Student: A leucine on one of the target's helices sits at the heart of this site, with binder side chains gathered around it. The target is a response regulatory domain-containing protein, and the binder is a 90-residue minibinder.

Target: MSQPRNAVLVVEDEILIRMEAVDMMHDAGFRTYEAKSADAALATLNGTSDIAILFTDVEMPGSMNGLKLAAHVSATWPDIRIIVASGILGVRDADLPPGARFFPKPYPTDQIIDALHQMTGDPA

Starting binder: MPPRDFEELPAESLAHMQALLYGEVGPDEFANRFIDFLREVKREFGEGARRLLNRDRRILIMWRDYLLSGGEYRKARAVQRVIDEIERLL

Here is the predicted structure of the unmutated complex.
Amino acid sequence: MSQPRNAVLVVEDEILIRMEAVDMMHDAGFRTYEAKSADAALATLNGTSDIAILFTDVEMPGSMNGLKLAAHVSATWPDIRIIVASGILGVRDADLPPGARFFPKPYPTDQIIDALHQMTGDPA
Amino acid sequence: MPPRDFEELPAESLAHMQALLYGEVGPDEFANRFIDFLREVKREFGEGARRLLNRDRRILIMWRDYLLSGGEYRKARAVQRVIDEIERLL
Repeated sequence: MSQPRNAVLVVEDEILIRMEAVDMMHDAGFRTYEAKSADAALATLNGTSDIAILFTDVEMPGSMNGLKLAAHVSATWPDIRIIVASGILGVRDADLPPGARFFPKPYPTDQIIDALHQMTGDPA
Repeated sequence: MPPRDFEELPAESLAHMQALLYGEVGPDEFANRFIDFLREVKREFGEGARRLLNRDRRILIMWRDYLLSGGEYRKARAVQRVIDEIERLL
């Protein structure tokens, strides 16, 4: 790795929720890439090498929801850590890739920031 | 009126913005309601409101720039009114 891996890819189709997530990542000291769909997220991942964390919503329109995106990213880029957010109950641990973290909406900001730092090994 | 729950304030702020985004309220009503909410938050929490006010300001600036780029000038002006009030409350 020639670049520091300190970027979060934020995948969320609703613009205000995406801006809220971006603000949270910037407040935690991370750079961000943004995608409004799983397809856009995969295009970004294929074109970059500095993404350490995928932060994805479950409920997304299109060919792939956030759980399927997370599974694909876990298989294809195993070094990328994964956070899944949802406003829908019923996401089970078995639905998540190994080592992925789940958080409900509205975001528990302090808990997500702690998780981001733990996942990157960045001391607070 | 019952006092606000401090932990719910970020969700309340987002709800004000979503009401404009989805056309539930017009730009003037959005600005008036959100400004009233932020004034009440500052009155109730004093300096404790600074984290919320700064967070809302950052999100609103991103949203204003997005609205301007899309030609939504009336909405962007209403968002700017809220930004201006946050700066006065800080």

How do they meet?

Tutor: All structures and binding effects here are predictions, with no binder made or measured. Binder helices 1 and 3 cover that leucine, Leu16, and its hydrophobic neighbours Ile15 and Met19. Around this patch, the target presents acidic Glu14, Glu20, Asp23 and Asp110.

Student: With the starting binder as the baseline, what does Glu7Asp do in helix 1?

Tutor: Predicted affinity falls sharply. Glu7 has no steady contact with the target, yet shortening it by one carbon leaves the binder without a reliable placement. The contacts don't explain this.

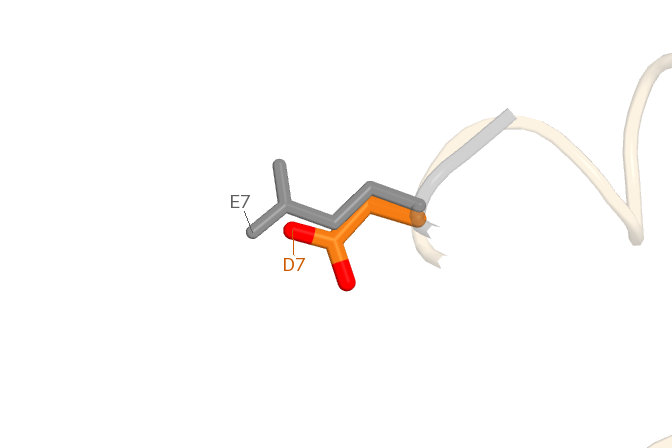
Glu7Asp is overlaid on the baseline pose, old side chain gray and new orange, with no target residue (blue in the close-ups) near enough to draw. Throughout, dashed lines are the polar contacts of just the one model drawn; some don't hold up in repeat predictions, and the text doesn't count them.

Student: What about Trp63Tyr, in helix 3?

Tutor: That mutant scores far below the baseline. The tryptophan lies against target Leu16 and Met19, and with tyrosine the docking becomes uncertain. In this starting sequence, the smaller ring may cover too little of the patch.

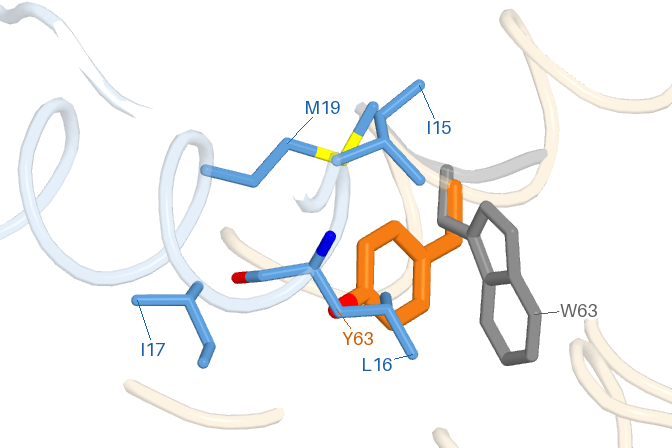
Trp63Tyr is overlaid on the baseline pose beside target Ile15, Leu16, Ile17 and Met19.

Student: And Leu21Phe, in helix 1?

Tutor: Computed binding goes down steeply. Leu21 nestles against target Ile15 and Leu16, whereas the mutant finds no convincing fit. Phenylalanine is hydrophobic too, so its bulk or flat shape may be the trouble.

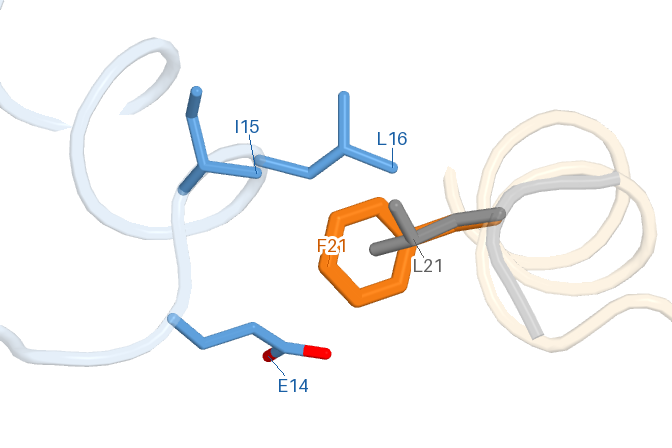
Leu21Phe appears on the baseline pose with target Glu14, Ile15 and Leu16.

Student: Next door, how does Tyr22His fare?

Tutor: It comes out far behind in the prediction. Tyr22 rests on target Glu14 and hydrogen-bonds to it, while the mutant has no dependable pose. Histidine can donate a hydrogen bond, but probably lacks the reach.

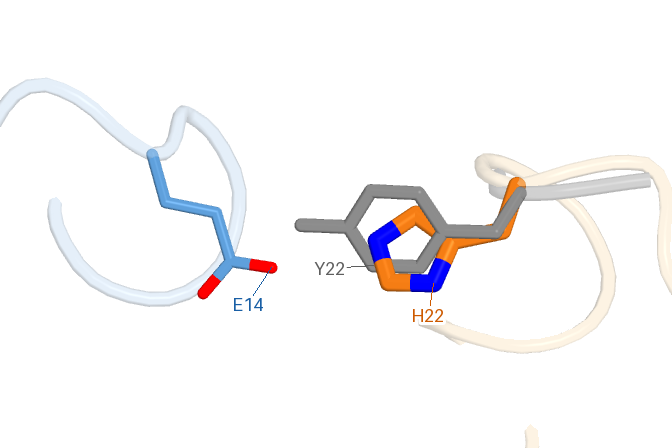
Tyr22His is superimposed on the baseline pose near target Glu14.

Student: What does the same swap do in helix 3, as Tyr66His?

Tutor: It is predicted to diminish binding greatly. Tyr66 covers target Ile15 and Met19, and with histidine no clear complex emerges. A smaller, more polar ring likely suits those greasy side chains poorly.

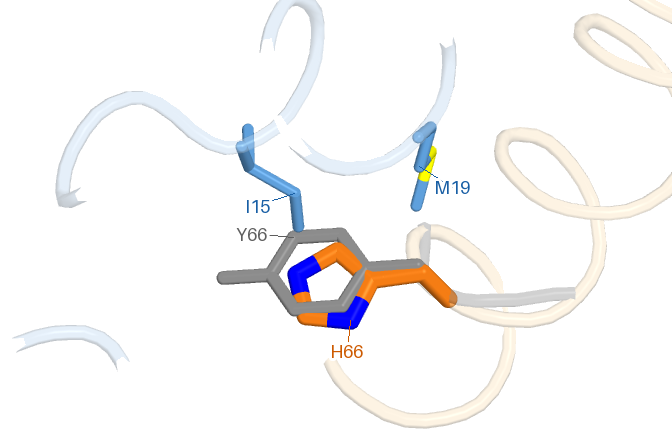
Tyr66His is set on the baseline pose with target Ile15 and Met19.

Student: What happens with Trp63Lys?

Tutor: Predicted affinity falls a long way, and the binder's position becomes uncertain. A flexible, charged side chain replaces the ring on target Leu16 and Met19, where burying a charge is presumably costly.

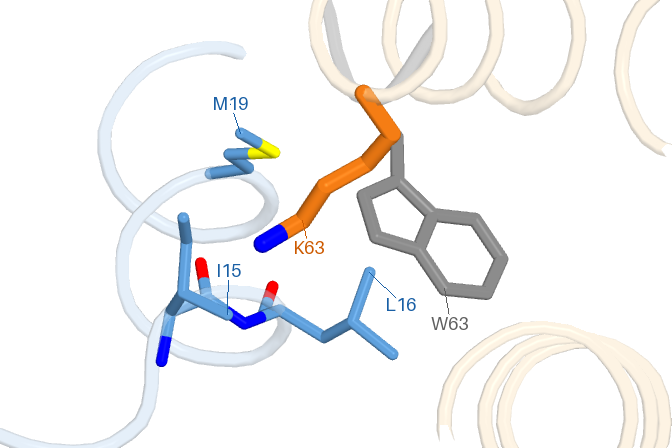
Trp63Lys is overlaid on the baseline pose beside target Ile15, Leu16 and Met19.

Student: How about Arg51Met, in helix 3?

Tutor: It scores far below the baseline. Arg51 forms a salt bridge with target Asp110, and the mutant cannot be placed with confidence. Methionine is long but neutral, which suggests that the charge matters.

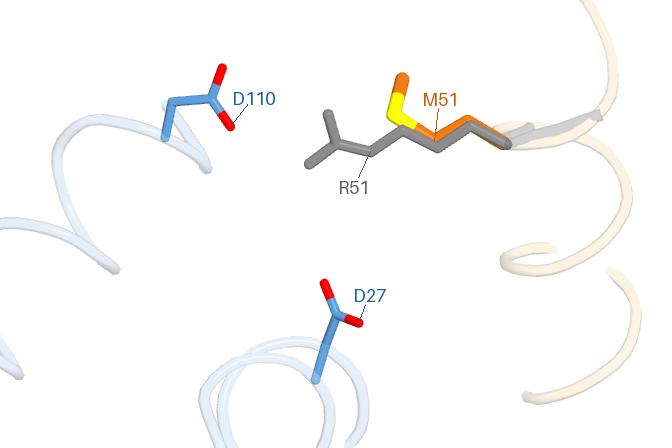
Arg51Met appears on the baseline pose with target Asp27 and Asp110.

Student: And Tyr22Asn?

Tutor: Computed binding goes down heavily, with no settled pose. Asparagine is polar but much shorter than tyrosine, so like histidine it may be unable to reproduce the packing and hydrogen bond with target Glu14.

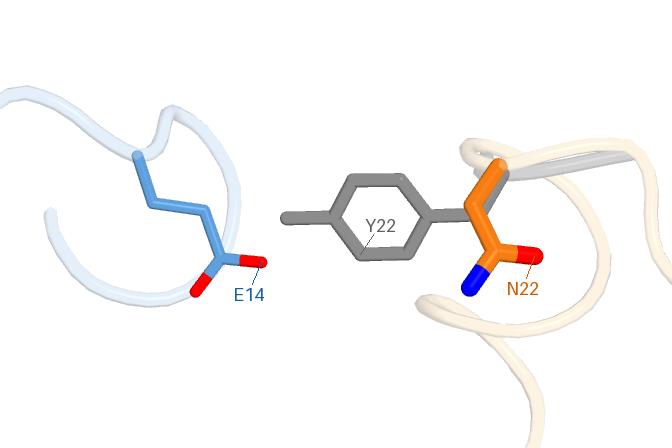
Tyr22Asn is set on the baseline pose near target Glu14.

Student: What does Arg51Lys do?

Tutor: Predicted affinity stays about level, so the baseline keeps arginine. Lysine makes the same salt bridge to target Asp110, suggesting that either positive group can serve.

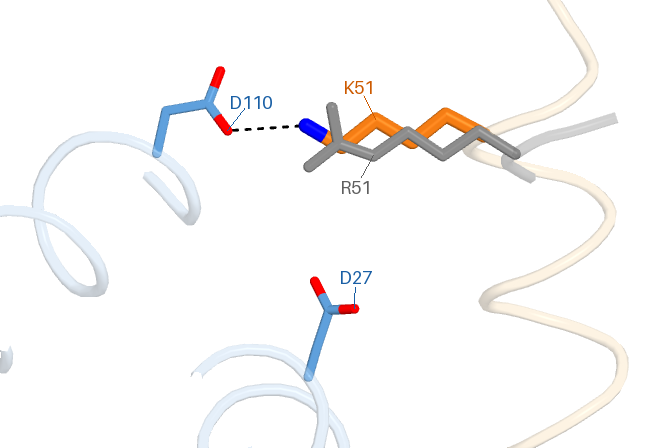
Arg51Lys is shown with target Asp27 and Asp110.

Student: And Arg51Glu?

Tutor: This mutant comes out far behind in the prediction and has no reliable docking. Glutamate puts a negative charge where the bridge to target Asp110 was, and probably repels it. Alongside methionine and lysine, it points to a need for positive charge.

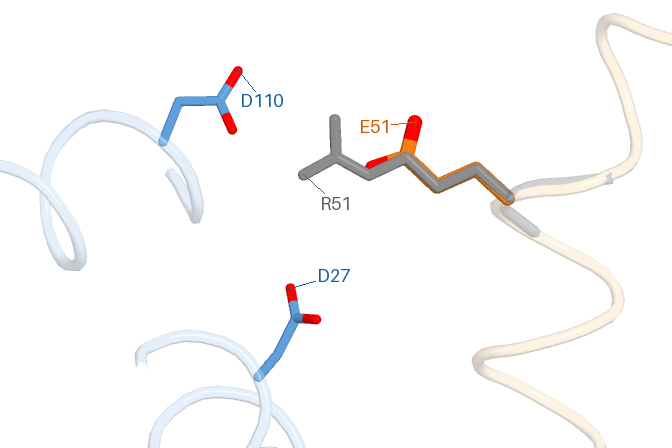
Arg51Glu is superimposed on the baseline pose beside target Asp27 and Asp110.

Student: What about Pro10Ala, in helix 1?

Tutor: Predicted affinity rises, and this mutant becomes the baseline. Neither proline nor alanine touches the target steadily, but binder Glu7 now leans on target Pro108. Proline restricts the backbone and lacks an amide hydrogen, so alanine may let this end of the helix settle closer to the target's loop.

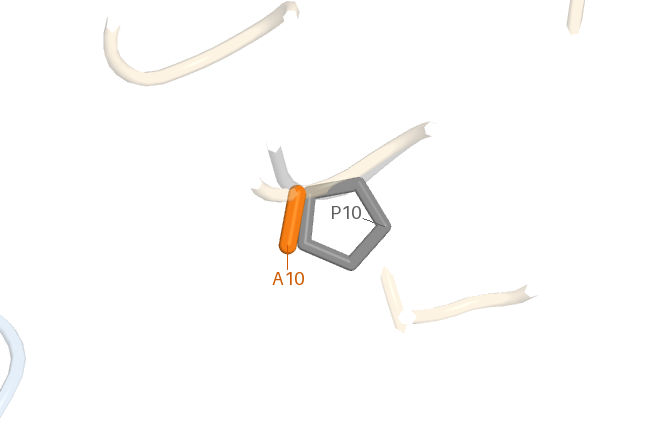
Pro10Ala is shown with no target residue near enough to draw.

Student: With Ala10 in place, how does Trp63Tyr fare?

Tutor: Now it scores above the baseline and is carried forward. Tyrosine keeps the contact with target Leu16 and gives up Met19. Elsewhere, binder Gln18 loses its hydrogen bond to target Glu14, binder Tyr22 stops packing against that glutamate, and binder Leu21 leaves target Ile15.

Those losses don't explain the gain. Still, Pro10Ala is the only difference from the earlier Trp63Tyr mutant, so the effect depends on the surrounding sequence. Perhaps a better-seated helix 1 makes the large ring unnecessary.

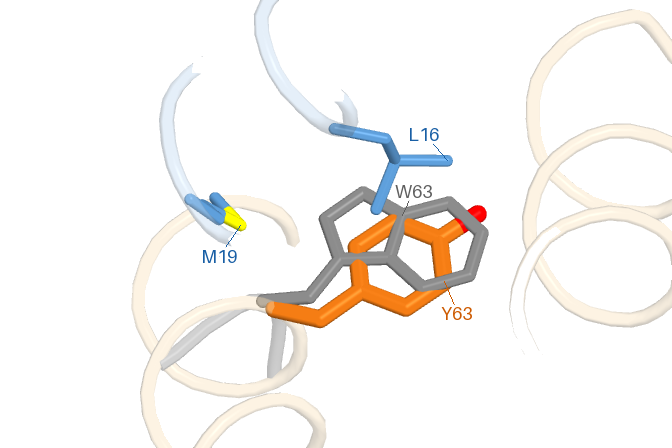
Trp63Tyr is shown with target Leu16 and Met19.

Student: And Glu7Asp on this baseline?

Tutor: Computed binding goes up, so Asp7 joins Ala10 and Tyr63. Glu7 by now touches target Pro108 and hydrogen-bonds to the backbone of Thr109. Aspartate keeps both contacts and adds a hydrogen bond to the threonine's side chain, while binder Leu14 gains contact with target Glu20. The shorter acid seems to help only once this end of the binder lies against the target, which would fit its different result in the starting sequence.

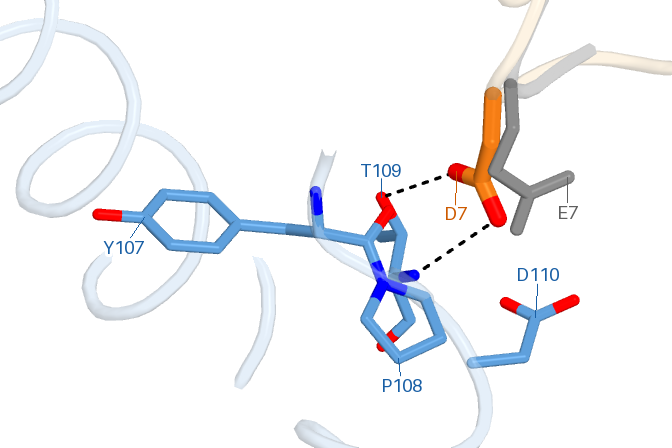
Glu7Asp is shown with target Tyr107, Pro108, Thr109 and Asp110.

Student: What does Ile59Thr do in helix 3?

Tutor: It is predicted to diminish binding severely. Ile59 lies against target Glu20 and Asp23, whereas threonine only grazes Met19, and binder Leu14 loses its contact with Glu20 too. Even acidic residues have carbon atoms to pack against, and the smaller, polar threonine probably leaves that space underfilled.

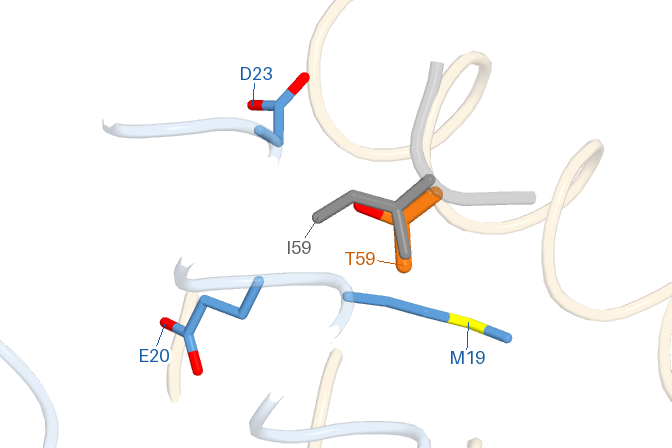
Ile59Thr appears with target Met19, Glu20 and Asp23.

Student: How about Tyr63Phe?

Tutor: It scores about even with the baseline, and tyrosine stays. Both rings rest on target Leu16, so the hydroxyl appears to add little.

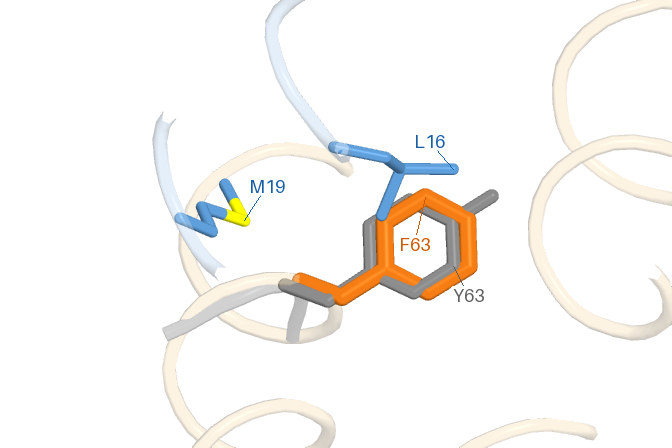
Tyr63Phe is shown beside target Leu16 and Met19.

Student: And Tyr66Phe?

Tutor: Computed binding hardly moves, leaving the baseline as it is. Phenylalanine covers target Ile15 and Met19 just as tyrosine does. Given the histidine result, a largely hydrophobic ring seems to be what counts.

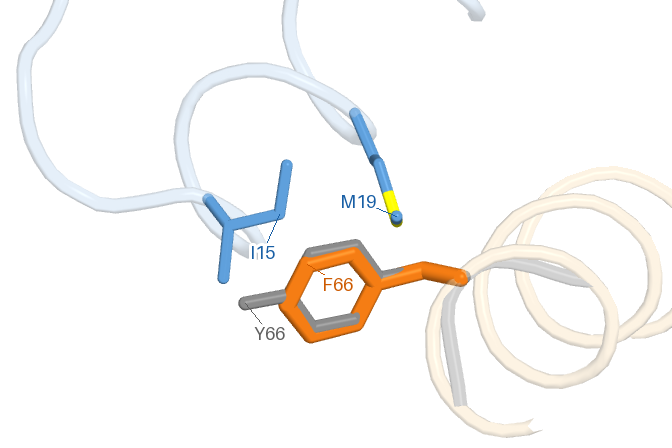
Tyr66Phe appears with target Ile15 and Met19.

Student: What happens with Asp7Tyr?

Tutor: Predicted affinity falls, so aspartate remains. Tyrosine lies against target Pro108 and Thr109 and hydrogen-bonds to the backbone and side chain of Asp110, but the hydrogen bonds to Thr109 disappear. Those may be worth more, since a small acid is well suited to the exposed backbone amides at the start of a helix.

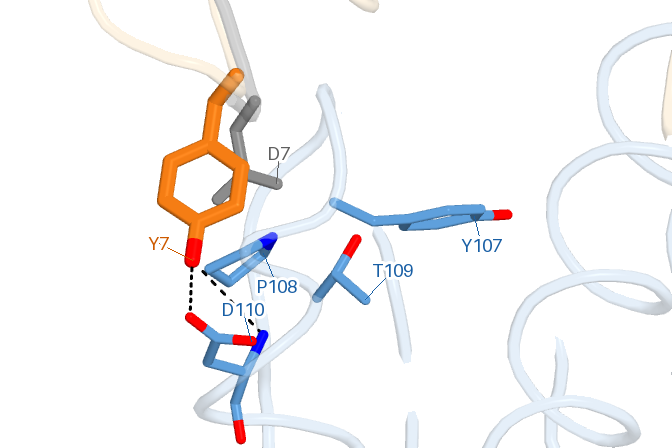
Asp7Tyr is shown with target Tyr107, Pro108, Thr109 and Asp110.

Student: And Arg58Tyr, in helix 3?

Tutor: It comes out far behind in the prediction and is not kept. Arg58 both rests on target Asp23 and forms a salt bridge with it, while the mutant has no trustworthy pose. Losing the charge is a likely cause, though the ring's shape could also contribute.

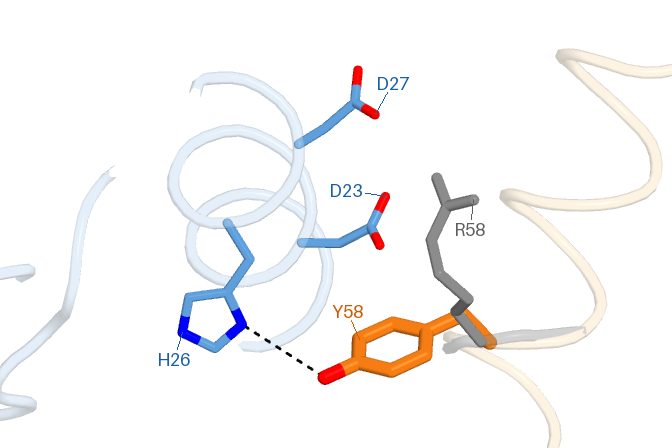
Arg58Tyr is overlaid on the baseline pose beside target Asp23, His26 and Asp27.

Student: Which design is best overall?

Tutor: The one carrying Glu7Asp/Pro10Ala/Trp63Tyr. It scores far above the starting binder, and its interface is predicted with confidence.

Its sequence is: MPPRDFDELAAESLAHMQALLYGEVGPDEFANRFIDFLREVKREFGEGARRLLNRDRRILIMYRDYLLSGGEYRKARAVQRVIDEIERLL

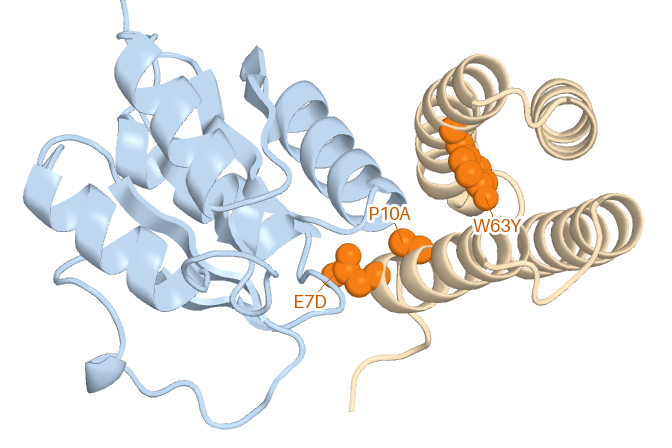
The whole final complex shows the target in pale blue and the binder in pale orange, with the Glu7Asp/Pro10Ala/Trp63Tyr side chains as orange spheres.

Student: So what does this target want from a binder?

Tutor: The predictions favor hydrophobic cover for target Ile15, Leu16 and Met19, supplied by binder Leu14, Met17, Leu21, Met62 and the rings at 63 and 66. In the final setting, either ring can be tyrosine or phenylalanine.

Around that patch, they favor positive charges facing the target's acids: binder arginine or lysine at 51 for Asp110, Arg58 for Asp23, and Arg55 for Glu20, though no mutant probes that last pair. Binder Tyr22 reaches target Glu14, and Ile59 fills the space by target Glu20 and Asp23. At the edge, binder Asp7 suits target Thr109. Context matters, since Tyr63 is favored with Ala10 present, and Asp7 with both, but neither is in the starting sequence.

The predictions argue against a neutral or acidic residue at binder position 51, tyrosine at 7 or 58, phenylalanine at 21, lysine at 63, and smaller polar side chains at 22, 59 or 66.